# A helical minibinder on a NUDIX domain protein

The target was a NUDIX domain-containing protein from Pseudomonadota, and the starting design was a 72-residue minibinder.

Target sequence: MPIPAFLAAIRQKIGHELVLVPTVVVLVRAPDGRILIVHDLDADTWTLPGGIIEPGETPADAAVREVWEEAGILVKLNRIAGIVGGPGCETSYRNGDKIAWVATVFDATAEDVRTTADGHEIKDAKFVSTGELASIPMRADAKRFLSMAQEPAVGARFEPASWRPPHQPT

Starting design: MDESDEELLAEVRRLYRRARARWPDKDEDERRALQRALFRFFRAWWEHGRRSPETREAFRDFRRAVRRFLRR

Here is the predicted structure of the unmutated complex.
């Protein structure tokens, strides 16, 4: 993924320090139930399409744009499947840049399954069956995102709070 | 999707990449104007269909927006 211009400007001031950024992840289903995966060139691994939300975008607009940029298809967003952040939600890039991310996970459908990888940041893009997914080495966080879309839910999923105020002995 | 639909999406993708190469040189108002034109195209394509007059108009508007974006 190319670094967005707004983040590049911030990096000029903070270097490689950890920055917390909003992102999207998109669970794209074909009509036959196959799921879109993309091969990230920098990480050299399969993952779900997604990326950093840029200033001036809604999360929904960012989600549609990222799938289109990475795989060449235009999707319809159905719902927010969940939100993911906190422990384990960090990415270190080859250049030493570090982000902590909060991802809005969208459930989406595509009517056209013909993909075109961008050839620059995405090596390959394809629809795979859920059976094939079991044998494909995926980026570690992809399993968490996939589980959110598989469960029937009235609303978006989130990890319940575990923080409590400190005990105050008298 | 037929071949003419693929050509339209591919053309929009090529134009957008040219604009992204100049993205750091632009201010936020310029970037947002181009983003709005792109998302109007996506909305027209999704709501009215890939072959609709609304989508063709939105494509022409997006192409004009890219030309303005690249001039400055």
């Amino acid at each position: 993924m190319p670094i967005p211009a707004f983040l590049a400007a911030i990096r000029q001031k903070i270097g490689h320090e950890l920055v917390l950024v909003p992102t999207v992840v998109v669970l794209v289903r074909a009509p036959d139930g196959r799921i879109l995966i993309v091969h990230d060139l920098d990480a050299d691994t399969w993952t779900l399409p997604g990326g950093i939300i840029e200033p001036g975008e809604t999360p929904a607009d960012a989600a549609v744009r990222e799938v289109w940029e990475e795989a060449g298809i235009l999707v319809k967003l159905n719902r927010i499947a969940g939100i993911v952040g906190g422990p384990g939600c960090e990415t270190s890039y080859r250049n030493g840049d570090k982000i902590a991310w909060v991802a809005t996970v969208f459930d989406a459908t595509a009517e056209d399954v013909r993909t075109t990888a961008d050839g620059h940041e995405i090596k390959d893009a394809k629809f795979v069956s859920t059976g094939e997914l079991a044998s494909i080495p995926m980026r570690a966080d992809a399993k968490r995102f996939l589980s959110m879309a598989q469960e029937p839910a009235v609303g978006a999923r989130f990890e319940p709070a575990s923080w409590r105020p400190p005990h105050q002995p008298t | 999707m037929d071949e003419s639909d693929e050509e339209l999406l591919a053309e929009v993708r090529r134009l957008y990449r040219r604009a992204r190469a100049r993205w750091p040189d632009k201010d936020e108002d310029e970037r947002r104007a181009l983003q709005r034109a792109l998302f109007r195209f996506f909305r027209a394509w999704w709501e009215h269909g890939r072959r609709s007059p609304e989508t063709r108009e939105a494509f022409r508007d997006f192409r004009r927006a890219v030309r303005r974006f690249l001039r400055r």

The binder laid its first two helices around the target's Trp68. Helix 1 also reached the target loop from Asp112 to Asp118, while helix 2 covered the target's Asp61, Val64 and Leu74. All structures and changes in binding described here were computed, not measured. Each design was compared with the reference, the best design up to that point.

## Around the target's Trp68

The first design combined Arg13Gly, Gln35Leu, Leu38Ala and Phe42Asp. The binder's Arg13, Leu38 and Phe42 had all lain against the target's Trp68, with Arg13 also hydrogen-bonding to target backbone, while Gln35 had grazed the Glu54–Glu57 loop. It ranked far worse and could not be docked with confidence. Stripping the cover from Trp68 and putting a charge on a nonpolar patch may both have contributed.

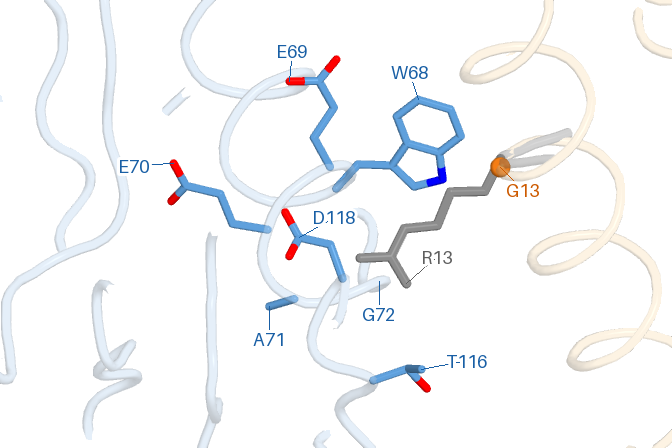
Arg13Gly, laid onto the reference's pose near the target's Trp68, Glu69 and Thr116, with the old side chain gray, the new one orange and target residues blue. Here and below, any dashes link polar atoms that lie close in one sampled model; the text follows the consensus of the predictions, so the two can differ.

## The ends of helix 1

Glu6Arg replaced a binder glutamate that formed a salt bridge with the target's Arg114 but sat close to its Asp112. The design was predicted to bind far more tightly and became the reference. Arg6 paired with Asp112 and still leaned on Arg114, whose salt bridge passed to the binder's Glu3. Relief of the repulsion between acids probably helped.

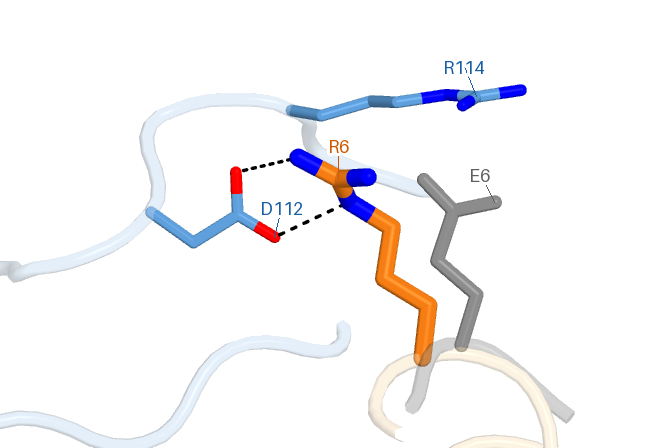
Glu6Arg beside the target's Asp112 and Arg114.

Trp23Ala removed a large binder ring that only brushed the target's Ala5 and Glu54. The substitution was predicted to be harmless but was not kept. Alanine still skimmed Ala5, suggesting that the ring had added little.

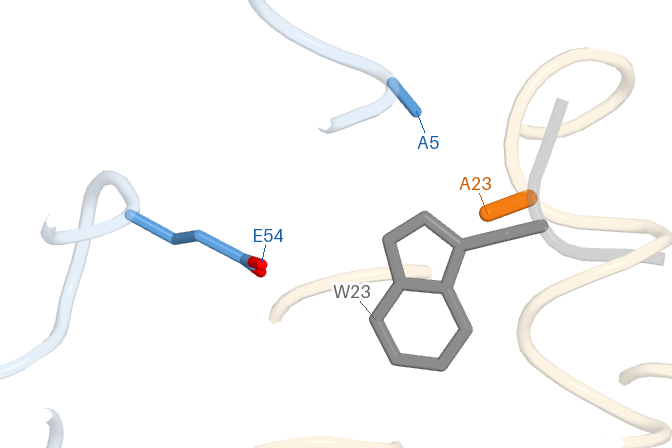
Trp23Ala near the target's Ala5 and Glu54.

## Across the two-helix face

Ala10Leu, Phe39Ala and Trp46Leu came together. The binder's Ala10 had made no lasting contact, Phe39 had rested on the target's Glu57 and Asp61, and Trp46 on its Val75 and Lys76. This design scored above the reference and replaced it. Leu10 reached the target's Thr116, Ala39 kept Asp61, and Leu46 settled on Leu74. The binder's Arg6 traded its Asp112 salt bridge for a hydrogen bond to Thr116. Closer nonpolar packing may explain the gain, though no single substitution could be credited.

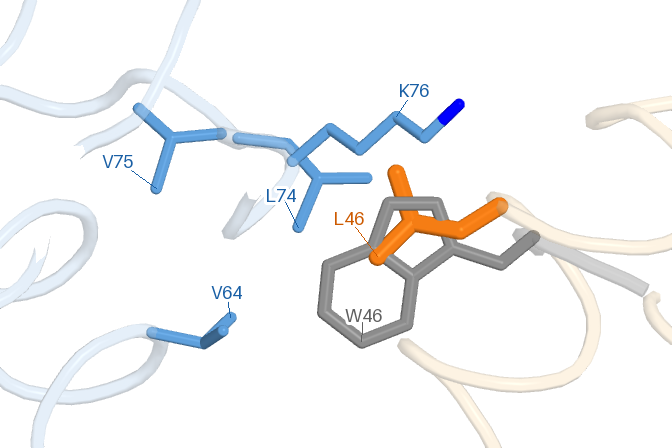
Trp46Leu among the target's Val64, Leu74, Val75 and Lys76.

Gln35Arg lengthened the binder side chain that skirted the target's Glu54–Glu57 loop. The modelled interaction got weaker. Yet arginine made a salt bridge with Glu54 and a hydrogen bond to the backbone of Pro55. The binder's Arg20 also came near the target's like-charged Arg65, but the contacts did not clearly explain the loss.

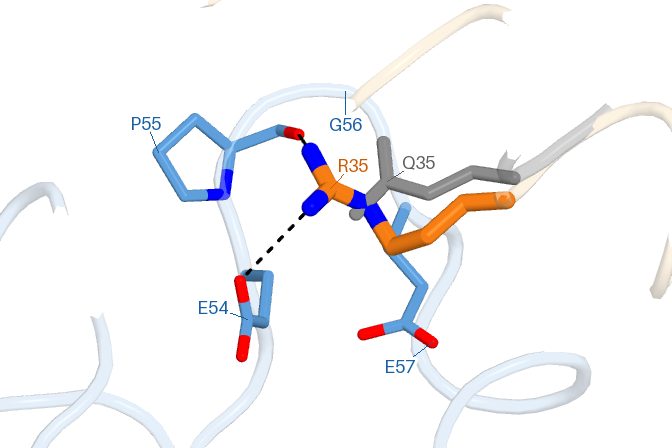
Gln35Arg at the target's Glu54–Glu57 loop.

Another design carried Asp2Thr, Glu3His, Arg17Lys and Phe42Leu. The binder's Asp2 had grazed the target's Arg114, Glu3 had paired with it, Arg17 had touched His120, and Phe42 had covered Val64, Trp68 and Leu74. It ranked worse. Lys17 gained salt bridges to the target's Glu69 and Asp118, and Leu42 kept the same partners, but His3 lost Arg114. That loss or the smaller side chain at position 42 may have outweighed the gains.

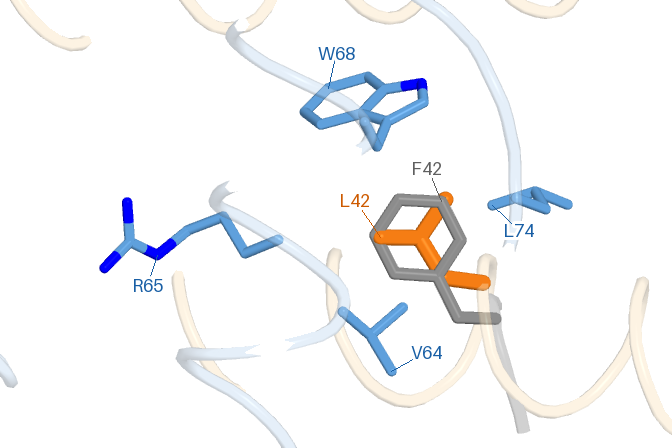
Phe42Leu against the target's Val64, Trp68 and Leu74.

## Helix 1 and the edges of the site

Glu3Ala, Arg6Gln and Arg17Ala neutralized binder residues that had met the target's Arg114 (Glu3 and Arg6), Thr116 (Arg6) and His120 (Arg17). The result scored far below the reference. Gln6 hydrogen-bonded to Arg114, but neither alanine held a contact, and the binder's Leu9 came away from the target's Trp68 and Leu74. Helix 1 seemed to have lost some of its anchoring.

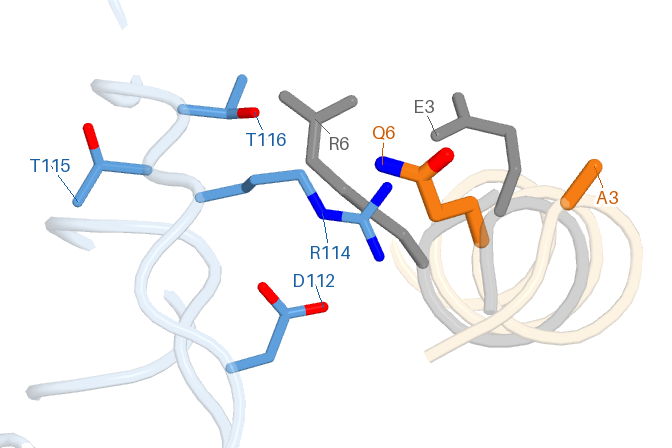
Arg6Gln and Glu3Ala near the target's Asp112, Arg114 and Thr116.

Arg17Phe alone exchanged the binder residue resting on the target's His120 for an aromatic one. Predicted binding was essentially unchanged, and the reference stayed. The ring spread over the target's Met1, Glu69, Asp118 and His120, while the binder's Tyr16 left Arg65, so gains and losses may have cancelled.

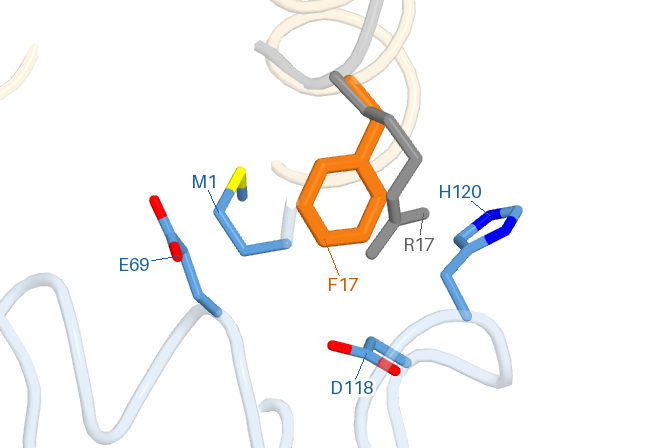
Arg17Phe among the target's Met1, Glu69, Asp118 and His120.

Pro24Leu altered a binder residue in faint contact with the target's Ala5. It ranked level with the reference and was set aside. Leucine met Ala5 more fully, but this peripheral contact apparently counted for little.

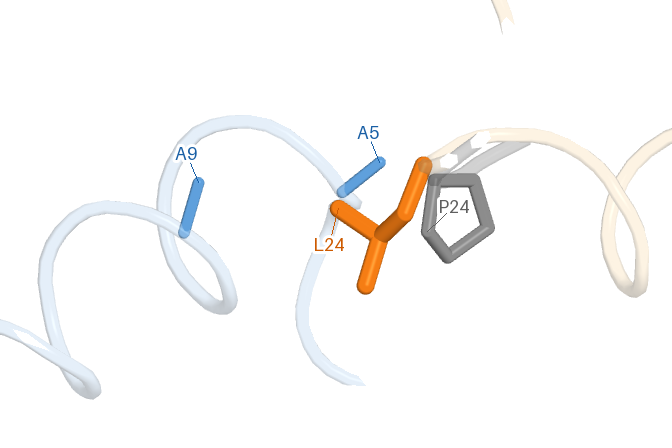
Pro24Leu near the target's Ala5 and Ala9.

## The target's Glu54, Trp68 and Leu74

Val12Ala and Arg20Lys were joined with Gln35Arg. The binder's Val12 had touched the target's Trp68, Arg20 had paired with Glu54, and Gln35 had bordered the same loop. The combination was predicted to be harmful. Ala12 scarcely reached Trp68, Lys20 paired with the target's Glu69 instead, and Arg35 took over Glu54. Since Gln35Arg alone had also lost ground, the other substitutions were not necessarily to blame.

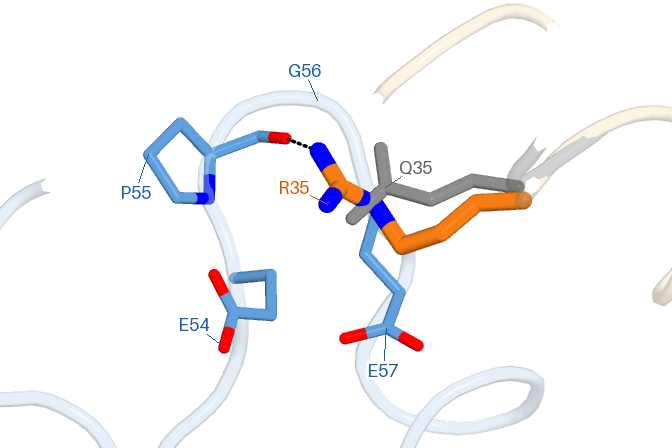
Gln35Arg beside the target's Glu54, Pro55, Gly56 and Glu57.

Glu3Asp, Phe42Leu and Trp45Phe shrank the binder residues facing, respectively, the target's Arg114, its Val64–Trp68–Leu74 patch and Leu74 alone. This design was predicted to bind more weakly. Asp3 kept the salt bridge and Phe45 kept Leu74, but Leu42 lost Val64 and the binder's Leu9 no longer lay on Trp68. Thinner nonpolar packing was a plausible cause.

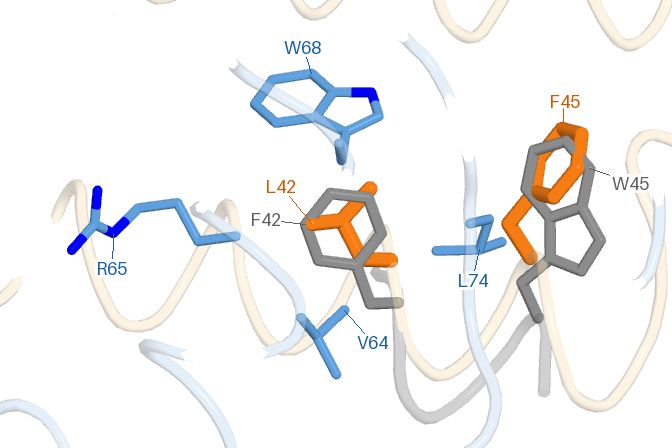
Phe42Leu and Trp45Phe facing the target's Val64, Trp68 and Leu74.

## The middle of helix 1

Arg13Leu replaced the binder arginine that lay along the target's Trp68, Glu69 and Asp118 and hydrogen-bonded to the backbone of Glu69, Thr116 and Ala117. The modelled interaction became far weaker, with no reliable pose. Leucine offers nonpolar bulk but has no side-chain hydrogen-bond donor, so arginine's reach to the backbone carbonyls was probably central.

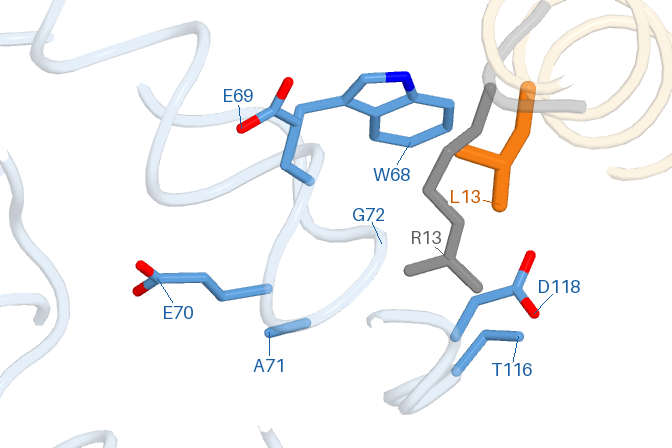
Arg13Leu near the target's Trp68, Glu69, Thr116 and Asp118.

Arg13Tyr was tried at the same site with Asp2Ser, Arg31Lys and Leu38Asn. The binder's Asp2 and Arg31 had lightly touched the target's Arg114 and Ala5, and Leu38 had rested on Arg65 and Trp68. The design ranked far worse, and its placement was again uncertain. Tyrosine presumably could not reproduce arginine's hydrogen bonds, though a polar residue at position 38 may also have hurt.

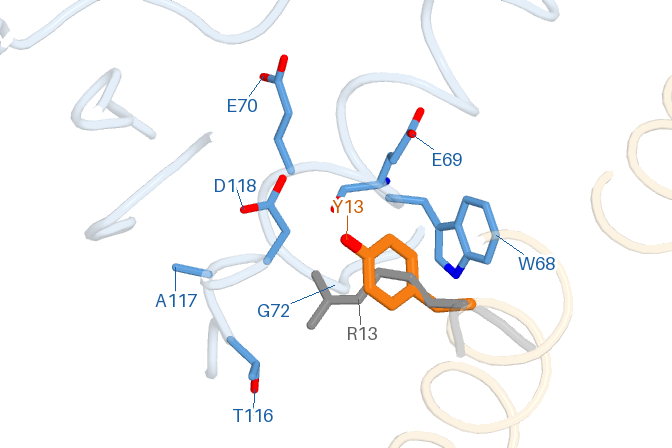
Arg13Tyr, laid onto the reference's pose near the target's Trp68, Glu69, Thr116 and Ala117.

## The rim and the target's Pro55 loop

Asp5Ala removed a binder charge with no regular partner on the target. It was predicted to be neutral and was not retained. Alanine found no partner either, as expected outside the interface.

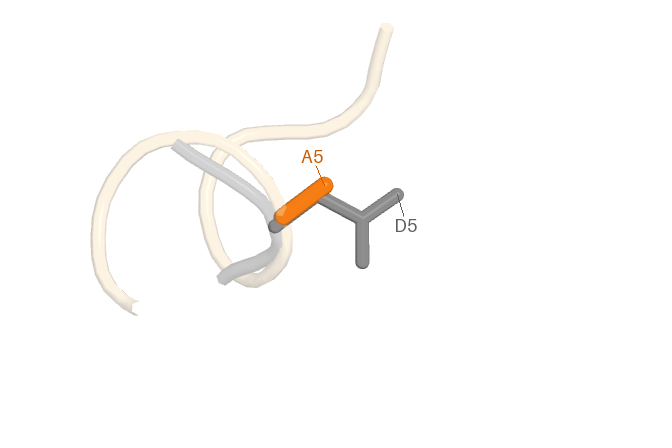
Asp5Ala, with no target residue close enough to be drawn.

Glu28His changed a helix 2 residue that likewise lacked a stable contact. It scored about the same, leaving the reference in place. Histidine reached the target's Pro55, apparently to little effect.

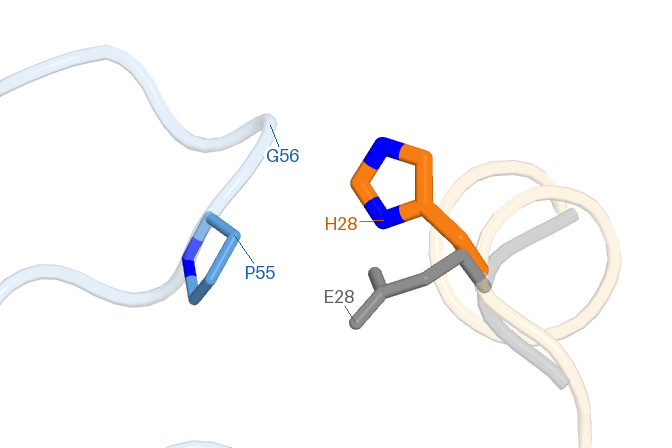
Glu28His near the target's Pro55 and Gly56.

Val12Ala, Arg17Phe, Trp23Ala and Gln35Arg were then combined, at binder positions that had touched the target's Trp68, His120, Ala5 and Glu54 loop, respectively. The design ranked better and became the reference. Both alanines made only glancing contact, Phe17 lay on the target's Glu69 and Asp118, and Arg35 bonded to Glu54 and Pro55. The binder's Arg20 switched from Glu54 to Glu69, while its Glu28 and Arg31 met Pro55 and Ala5. None of these substitutions had brought a gain in earlier designs, so the benefit probably depended on their combination, perhaps through a closer fit at the rim.

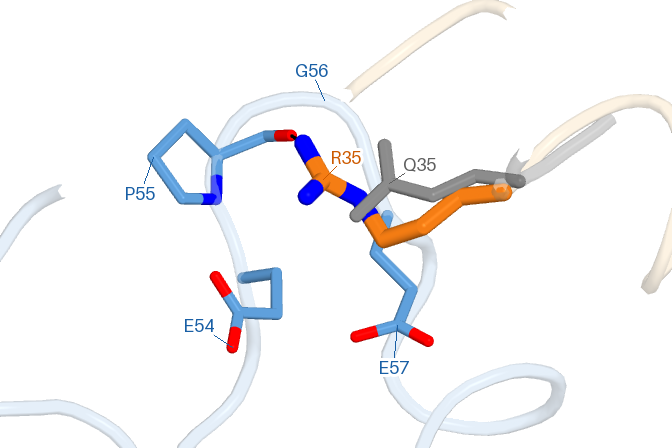
Gln35Arg alongside the target's Glu54–Glu57 loop.

## The complex as a whole

That design was the best overall, ranking far better than the start with a confidently predicted interface. It carried Glu6Arg, Ala10Leu, Val12Ala, Arg17Phe, Trp23Ala, Gln35Arg, Phe39Ala and Trp46Leu.

Final design: MDESDRELLLEARRLYFRARARAPDKDEDERRALRRALARFFRAWLEHGRRSPETREAFRDFRRAVRRFLRR

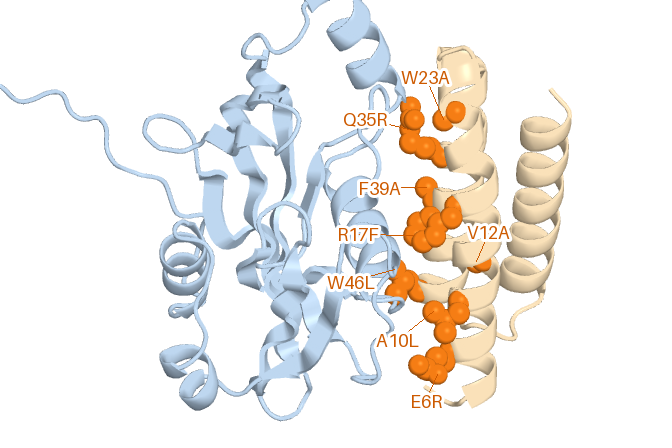
The final complex, with the target pale blue, the binder pale orange and side chains that differ from the start as orange spheres.

## What the target asks of a binder

The predictions favored arginine at binder position 13, lying on the target's Trp68 and hydrogen-bonding to nearby backbone. They also favored arginine over glutamate at position 6, with an acid at position 3 to meet the target's Arg114. Around the target's Val64, Trp68 and Leu74, the best designs placed nonpolar side chains: leucine at binder positions 9, 38 and 46, phenylalanine at 42 and tryptophan at 45. Leu10 against the target's Thr116 and a small residue at 39 belonged to the same arrangement, though none of these was tested alone.

Single substitutions at binder positions 5, 17, 23, 24 and 28 made little predicted difference, and Arg35 was favored only together with Ala12, Phe17 and Ala23. The predictions argued against replacing Arg13, against an acid at position 6 beside the target's Asp112 and, less directly, against shrinking Phe42 or making positions 38 and 42 polar. A new salt bridge at the rim was not enough, by itself, to improve predicted binding.